Researcher: A phenylalanine sits on a strand of our target, a DUF192 domain-containing protein from a Gammaproteobacteria bacterium.

The target sequence: MRRLRASLAAASLALMTWSAVAAAGDTDRLLAGFARASAMIETSRACEFLDIWIAVTPEQRAQGLMFVHELGEHQGMLFPGREPAVLRMWMKNTYIPLDMLFLGADGHIAGITARTTPLSETTITSPGPVSAVLELNGGFTDRHRVHPGHRFSLIE

The starting minibinder: MIEEIIEKLKKYLDENPEVKNSEEKNRIEFDEDNPPVREAQRPFIKLLKDLIKEAGLTPAQIREVLVQLFDLLKEELKKQ

A model of the two together, with the target as the first chain:
């Protein structure tokens, strides 16, 4: 029993250590071509500071956070738009749950879809025309009391 | 003047190191009565709010103060 567990643990440890090293570098590697920015969310109680990737090109927007296994608590991805539109999102190939924050042109949060289901191909639709979507770790908005009406800003 | 506000905040943080906490490095509190706020933070939050109110800052200027305070806290925590 113990020696069989040790053999499985050794093989699992080697696989887990390889996977852990790969996972630690995978987010940065997957997103290497994305622009980076600092941002903040102002709530009635606090300001939360974020380190984000920005999906600019059509290829980047299609990729999003697909295949990402780890996202820091204050990390996220912004999907900017030029003109207000009803936006459609999904969790295809997306391994981690997300909070999707739909942003108006002035940066106010128009709506939140919290704790999205990994790998779901069900369409998630904005609550009307919006100018951008911010994707954060699933549960962020609950943990930090982020609500519609609070304000997102890029930090220049 | 935003620089004067930041200098006063820095002086307070220097004199009251227990206000800083690395686990809160991405967050600036505005509500001293919010339950997660630590007792050591309450006078600092009040100072921040009073300085903003006294200076009559616009929303854009308040955001600039918060950004500079965030940068200050990040640098101060690196020294620990």
């Amino acid at each position: 029993m113990r020696r069989l567990r040790a053999s499985l643990a050794a093989a699992s440890l080697a696989l887990m250590t390889w996977s852990a090293v790969a996972a630690a570098g995978d987010t940065d590697r997957l997103l290497a071509g994305f622009a980076r920015a600092s941002a903040m969310i102002e709530t009635s109680r606090a300001c939360e500071f974020l380190d984000i990737w920005i999906a600019v090109t059509p290829e980047q927007r299609a990729q999003g956070l697909m295949f990402v296994h780890e996202l820091g608590e204050h990390q996220g991805m912004l999907f900017p738009g030029r003109e207000p539109a009803v936006l459609r999102m999904w969790m295809k190939n997306t391994y981690i749950p997300l909070d999707m924050l739909f942003l108006g042109a002035d940066g106010h949060i128009a709506g939140i879809t919290a704790r999205t289901t990994p790998l779901s191909e069900t369409t998630i639709t904005s609550p009307g025309p919006v100018s951008a979507v911010l994707e954060l770790n699933g549960g962020f908005t609950d943990r930090h009391r982020v609500h519609p009406g609070h304000r997102f800003s890029l930090i220049e | 003047m935003i620089e004067e506000i930041i200098e006063k905040l820095k002086k307070y943080l220097d004199e009251n190191p227990e206000v800083k906490n690395s686990e809160e490095k991405n967050r600036i509190e505005f509500d001293e009565d919010n339950p997660p706020v630590r007792e050591a933070q309450r006078p600092f939050i009040k100072l921040l709010k009073d300085l903003i109110k006294e200076a009559g800052l616009t929303p854009a200027q308040i955001r600039e103060v918060l950004v500079q305070l965030f940068d200050l806290l990040k640098e101060e925590l690196k020294k620990q």

How do they meet?

Modeller: That residue is the target's F49. Binder residues 26 to 31 run alongside it, making backbone hydrogen bonds to the target's F49, C47 and R45, while a binder helix covers the target's M40, F49 and I155. All structures and changes in binding here are computed, not measured.

Researcher: What do R27S, E29P and R42M do to the binder?

Modeller: The design scores far below the start, with no reliable pose. It gives up R27's salt bridge to the target's E48 and puts proline in a strand. Either might matter, but their effects can't be separated.

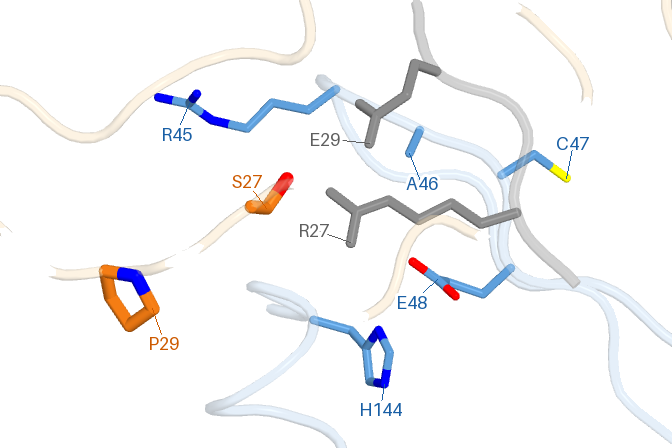
R27S and E29P near target R45 to E48 and H144, with old side chains gray, new ones orange and target residues blue. Here and below, any dashes link polar atoms that lie close in one sampled model; the text goes by what most predictions agree on, which may be fewer bonds.

Researcher: And R27N alone?

Modeller: It is predicted to bind far more weakly. Arginine lies against the target's A46 and E48, and with asparagine no dependable complex forms. In this setting, the shorter, neutral side chain apparently cannot replace it.

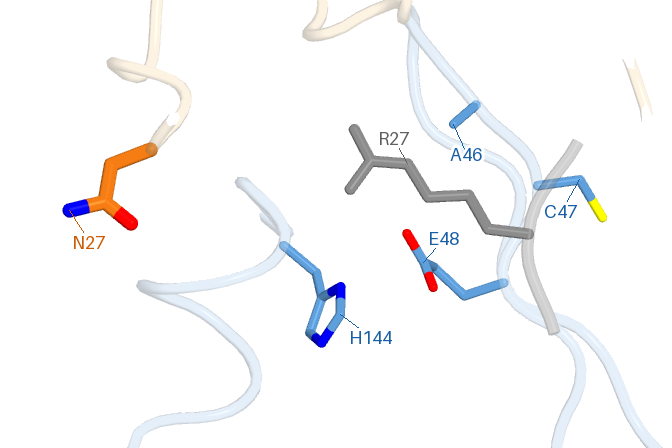
R27N beside target A46, C47, E48 and H144.

Researcher: What about E29I?

Modeller: The modelled interaction gets stronger, making this the running best. Both side chains only graze the target's R45 and A46, and the pose shifts, costing binder D31 its salt bridge to R45. Contacts don't explain the gain, though isoleucine's preference for strands may.

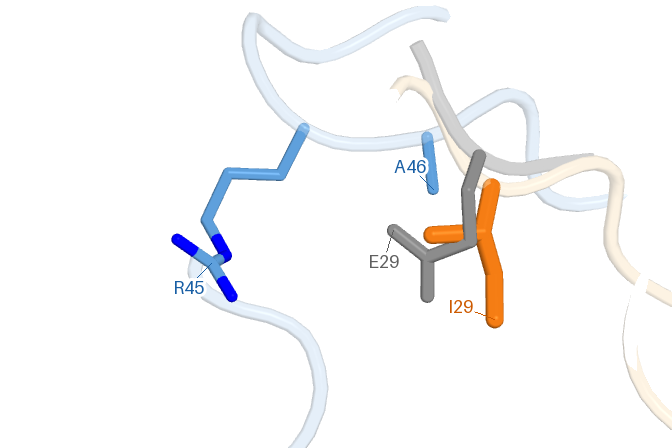
E29I next to target R45 and A46.

Researcher: How does N26L fare?

Modeller: It is predicted to be very damaging, and the pose becomes uncertain. N26 bonds through its backbone to the target's F49 and rests against H74. Leucine has the same backbone groups, so perhaps its branched, greasy side chain suits this loop poorly.

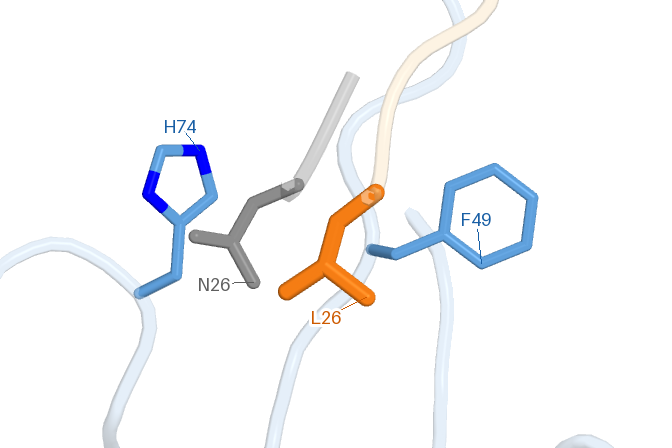
N26L with target F49 and H74.

Researcher: Suppose we combine N16H, N26G and R27S.

Modeller: That scores above the running best and replaces it. G26 keeps the backbone bond to the target's F49, S27 trades the salt bridge for hydrogen bonds to the target's E48 and H74, and binder K25 gains a backbone bond to H74. Position 16 makes no lasting contact. Glycine may let the loop settle where serine can reach, but no substitution is isolated. Evidently arginine is not essential at 27.

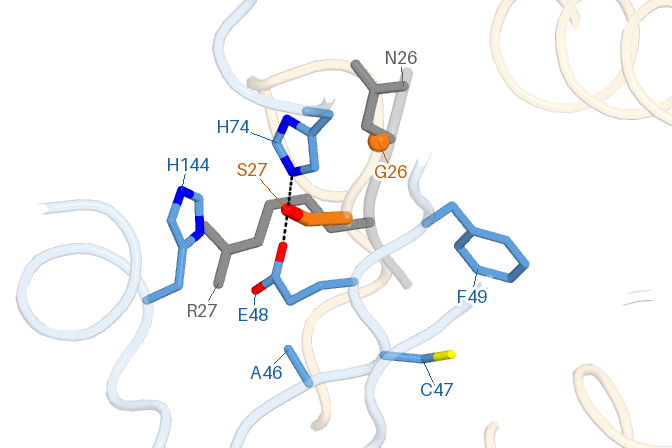
R27S and N26G along target A46 to F49, H74 and H144.

Researcher: What happens with I28Q, R42K and R63Y?

Modeller: The design is far less likely to bind, by the model, and has no trustworthy pose. In the running best, I28 lies on the target's F49, R42 pairs with the target's E42, and R63 sits near the like-charged target R36. Polar glutamine against an aromatic ring is one suspect.

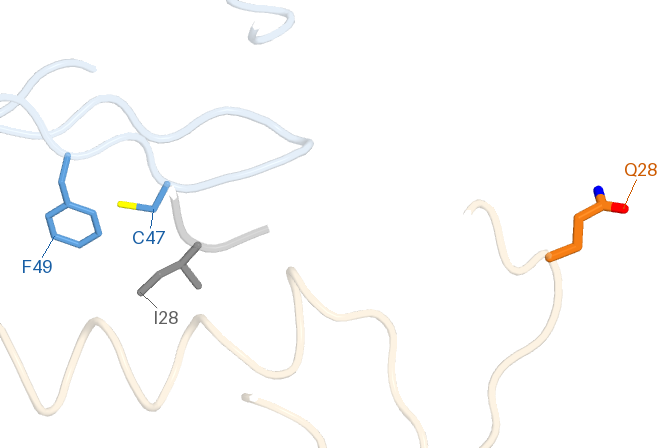
I28Q by target C47 and F49.

Researcher: And I45H, in the binder's second helix?

Modeller: The modelled interaction gets much weaker. Isoleucine touches the target's M40, C47 and F49. Histidine keeps the first two and hydrogen-bonds to the target's E42, but leaves F49. Binder R42 also loses its salt bridge, and binder I52 its contact with the target's I155. A polar bond seems poor compensation in this hydrophobic patch.

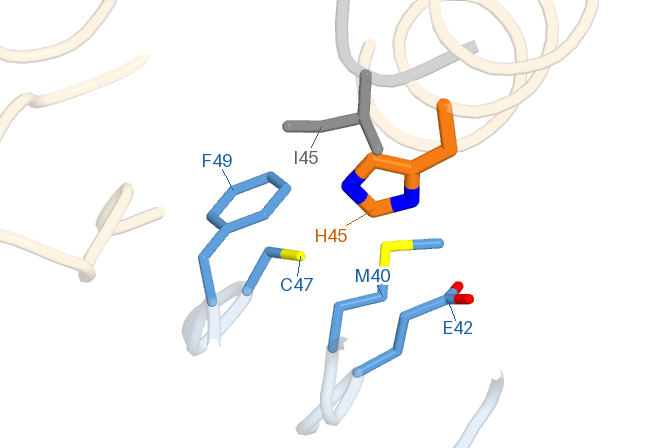
I45H among target M40, E42, C47 and F49.

Researcher: What of G26L, I29M and F30L?

Modeller: Together they score far below the running best, without a credible pose. F30 had covered the target's R45, A46 and C47. Leucine at 26 again accompanies a large drop, though the other substitutions may contribute.

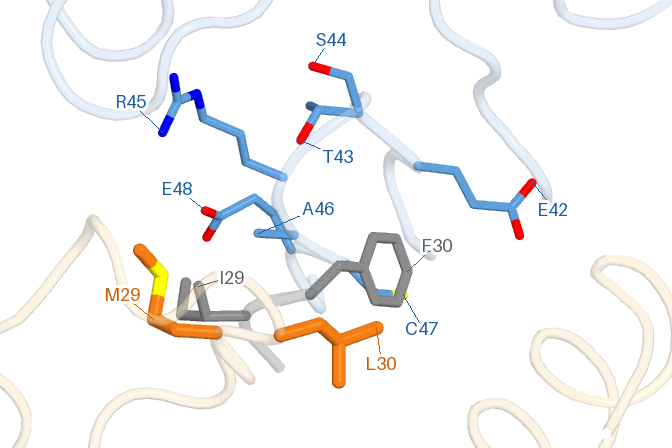
F30L and I29M alongside target E42 to E48.

Researcher: How about S27H, I28M and K53V?

Modeller: Predicted binding is far weaker, and the placement is unresolved. The design replaces both the serine bonded to the target's E48 and H74 and the isoleucine on F49, while K53 only brushes the target's E156. The strand changes look the likelier cause.

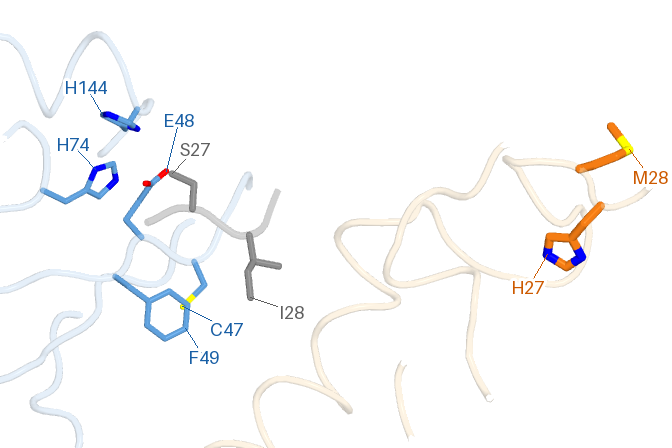
I28M and S27H facing target C47, E48, F49, H74 and H144.

Researcher: And E24L, I62T and R63E?

Modeller: These are predicted to be highly damaging, leaving no firm pose. E24 hardly reaches the target's H144. Glutamate at 63 should remove repulsion from the target's R36, but would lie near the target's acidic D51, and threonine makes I62's contact with the target's I155 more polar. The cause stays open.

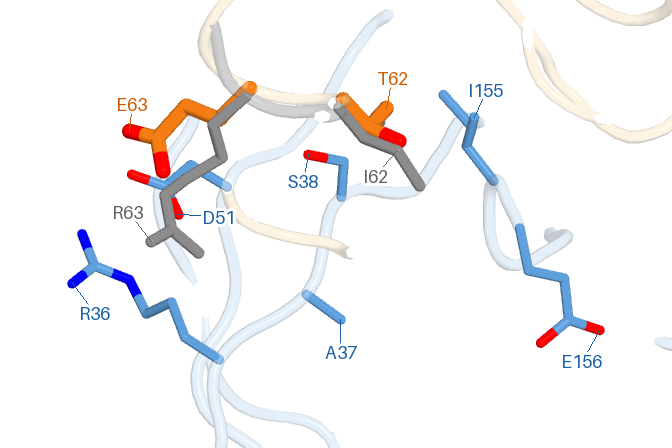
R63E and I62T near target R36 to S38, D51, I155 and E156.

Researcher: What if all the substitutions are bulky: I45Y, I52L and F70L?

Modeller: The design scores far below the running best, and the model cannot place it reliably. The original residues cover the target's M40, C47, F49 and I155. Shape may count as well as hydrophobicity, and tyrosine, like histidine, brings a polar ring to binder position 45.

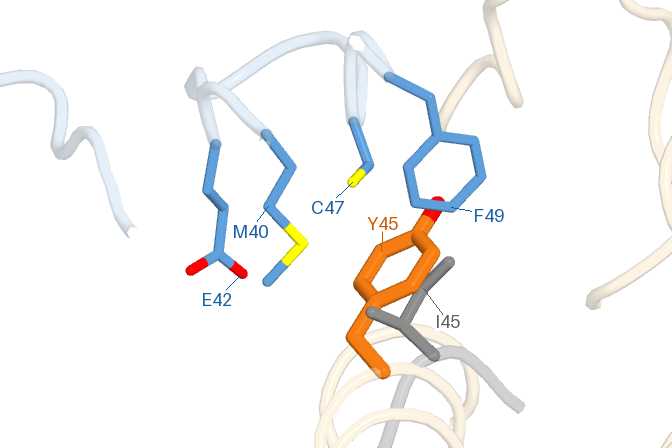
I45Y amid target M40, E42, C47 and F49.

Researcher: What do Y12F, A40L and K78R do?

Modeller: The design is predicted to bind more tightly and becomes the running best. None of the three holds contact with the target, before or after. Elsewhere, binder E32 gains a hydrogen bond to the target's S44, and binder E24 and I29 settle against the target's E73 and R45 respectively, while F30 loses its packing. The effect is presumably indirect, perhaps through the binder's fold.

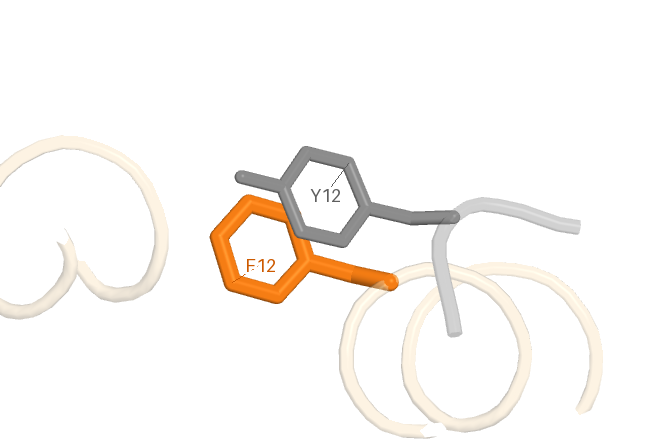
Y12F, with no target residue close enough to draw.

Researcher: And E24Q, F30E and F70I?

Modeller: By the model, binding becomes much less likely, and the pose is different. Position 24 leaves the target's E73, position 30 loses its backbone bond to the target's R45, and position 70 moves from the target's F49 to W18. The substitutions may jointly undo the original docking.

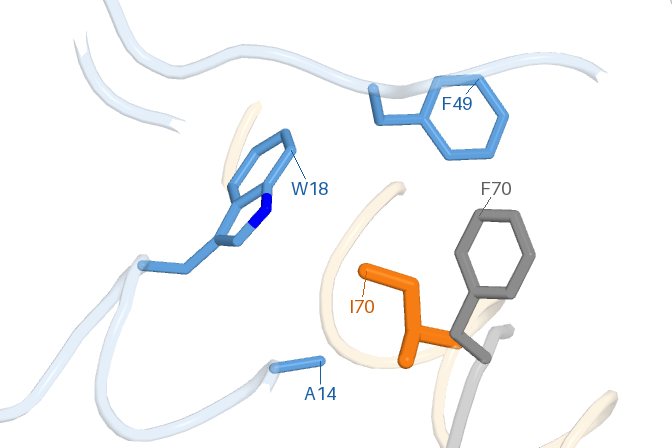
F70I with target A14, W18 and F49.

Researcher: What does K25P change?

Modeller: It is predicted to be tolerated, scoring about the same, and is not carried forward. Positions 25 and 27 both lose hydrogen bonds to the target's H74, while binder Q41 gains a bond to the target's A46 backbone and contact with C47. Those gains may offset the losses.

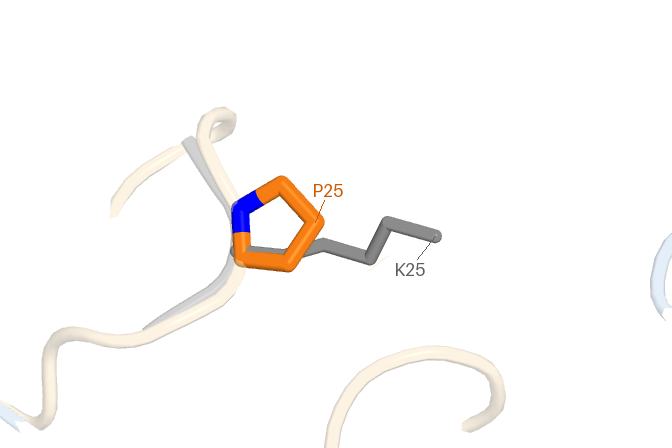
K25P, with no target residue near enough to show.

Researcher: And F30Y?

Modeller: The modelled interaction gets weaker. Tyrosine keeps the backbone bond to the target's R45, adds packing on R45 and A46, and hydrogen-bonds to the target's E42. However, binder E32 loses its links to the target's S44 and R145, and binder Q41 its bond to the target's T43. Accommodating the hydroxyl seems to cost more than it returns.

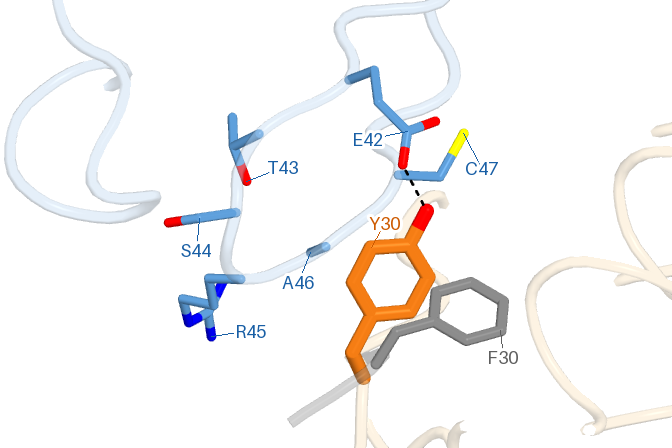
F30Y beside target E42 to C47.

Researcher: How do the binder's F44M, K49R and R63F fare?

Modeller: They score far below the running best, with no convincing pose. K49 only skims the target's M40, but F44 lies on the target's F49, and R63 now has a salt bridge to the target's D51. Losing the ring or the charge could each matter.

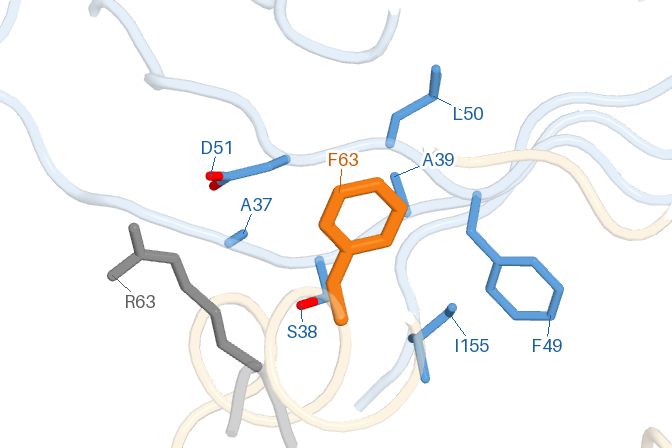
R63F near target A37 to A39, F49 to D51 and I155.

Researcher: And E18D, S27R and Q41F?

Modeller: Predicted binding is much weaker, and the pose shifts. Position 18 stays clear of the target. R27 regains its salt bridge to the target's E48, and binder R42 its own to E42. F41 swaps a bond to the target's T43 backbone for packing on A46 and C47, while binder E32 loses its bond to the target's S44. Added salt bridges evidently don't guarantee improvement.

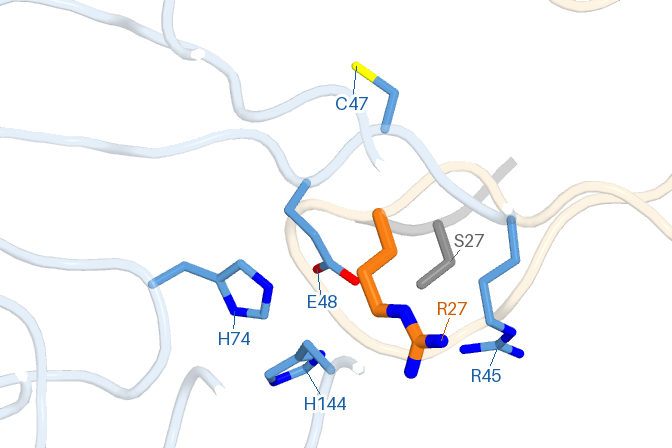
S27R with target R45, C47, E48, H74 and H144.

Researcher: Which design is best overall?

Modeller: The one carrying Y12F, N16H, N26G, R27S, E29I, A40L and K78R. It scores far above the start, with a confidently predicted interface.

Its sequence: MIEEIIEKLKKFLDEHPEVKNSEEKGSIIFDEDNPPVRELQRPFIKLLKDLIKEAGLTPAQIREVLVQLFDLLKEELRKQ

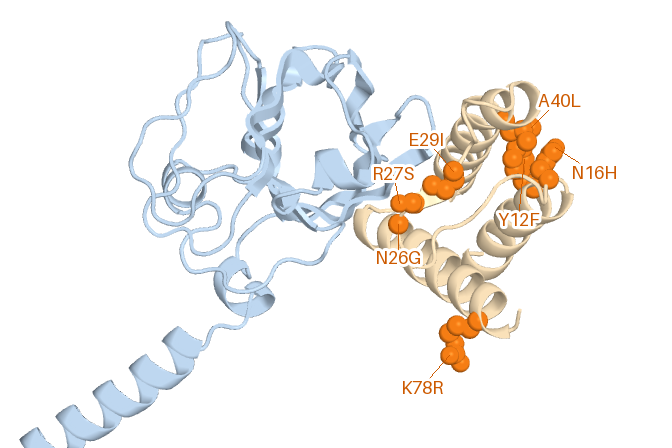
The final complex, target pale blue and binder pale orange, with side chains that differ from the start as orange spheres.

Researcher: So what does this target want from a binder?

Modeller: The predictions favor backbone pairing from binder positions 26, 28 and 30 to the target's F49, C47 and R45. They favor glycine at 26 together with serine at 27, facing the target's E48 and H74, and isoleucine at 29.

The best design surrounds the target's F49 with hydrophobic binder residues I28, F44, L48, L66 and F70, and sets I45 on the target's M40 and C47 and I62 on I155. Around these, binder E32 pairs with the target's R145, R63 with D51, and Q41 with the T43 backbone. Most of these positions change only in groups or not at all, so their individual importance is inferred.

The predictions argue against leucine at binder position 26, polar rings at 45, tyrosine at 30, and adding a polar contact at the expense of those already in place.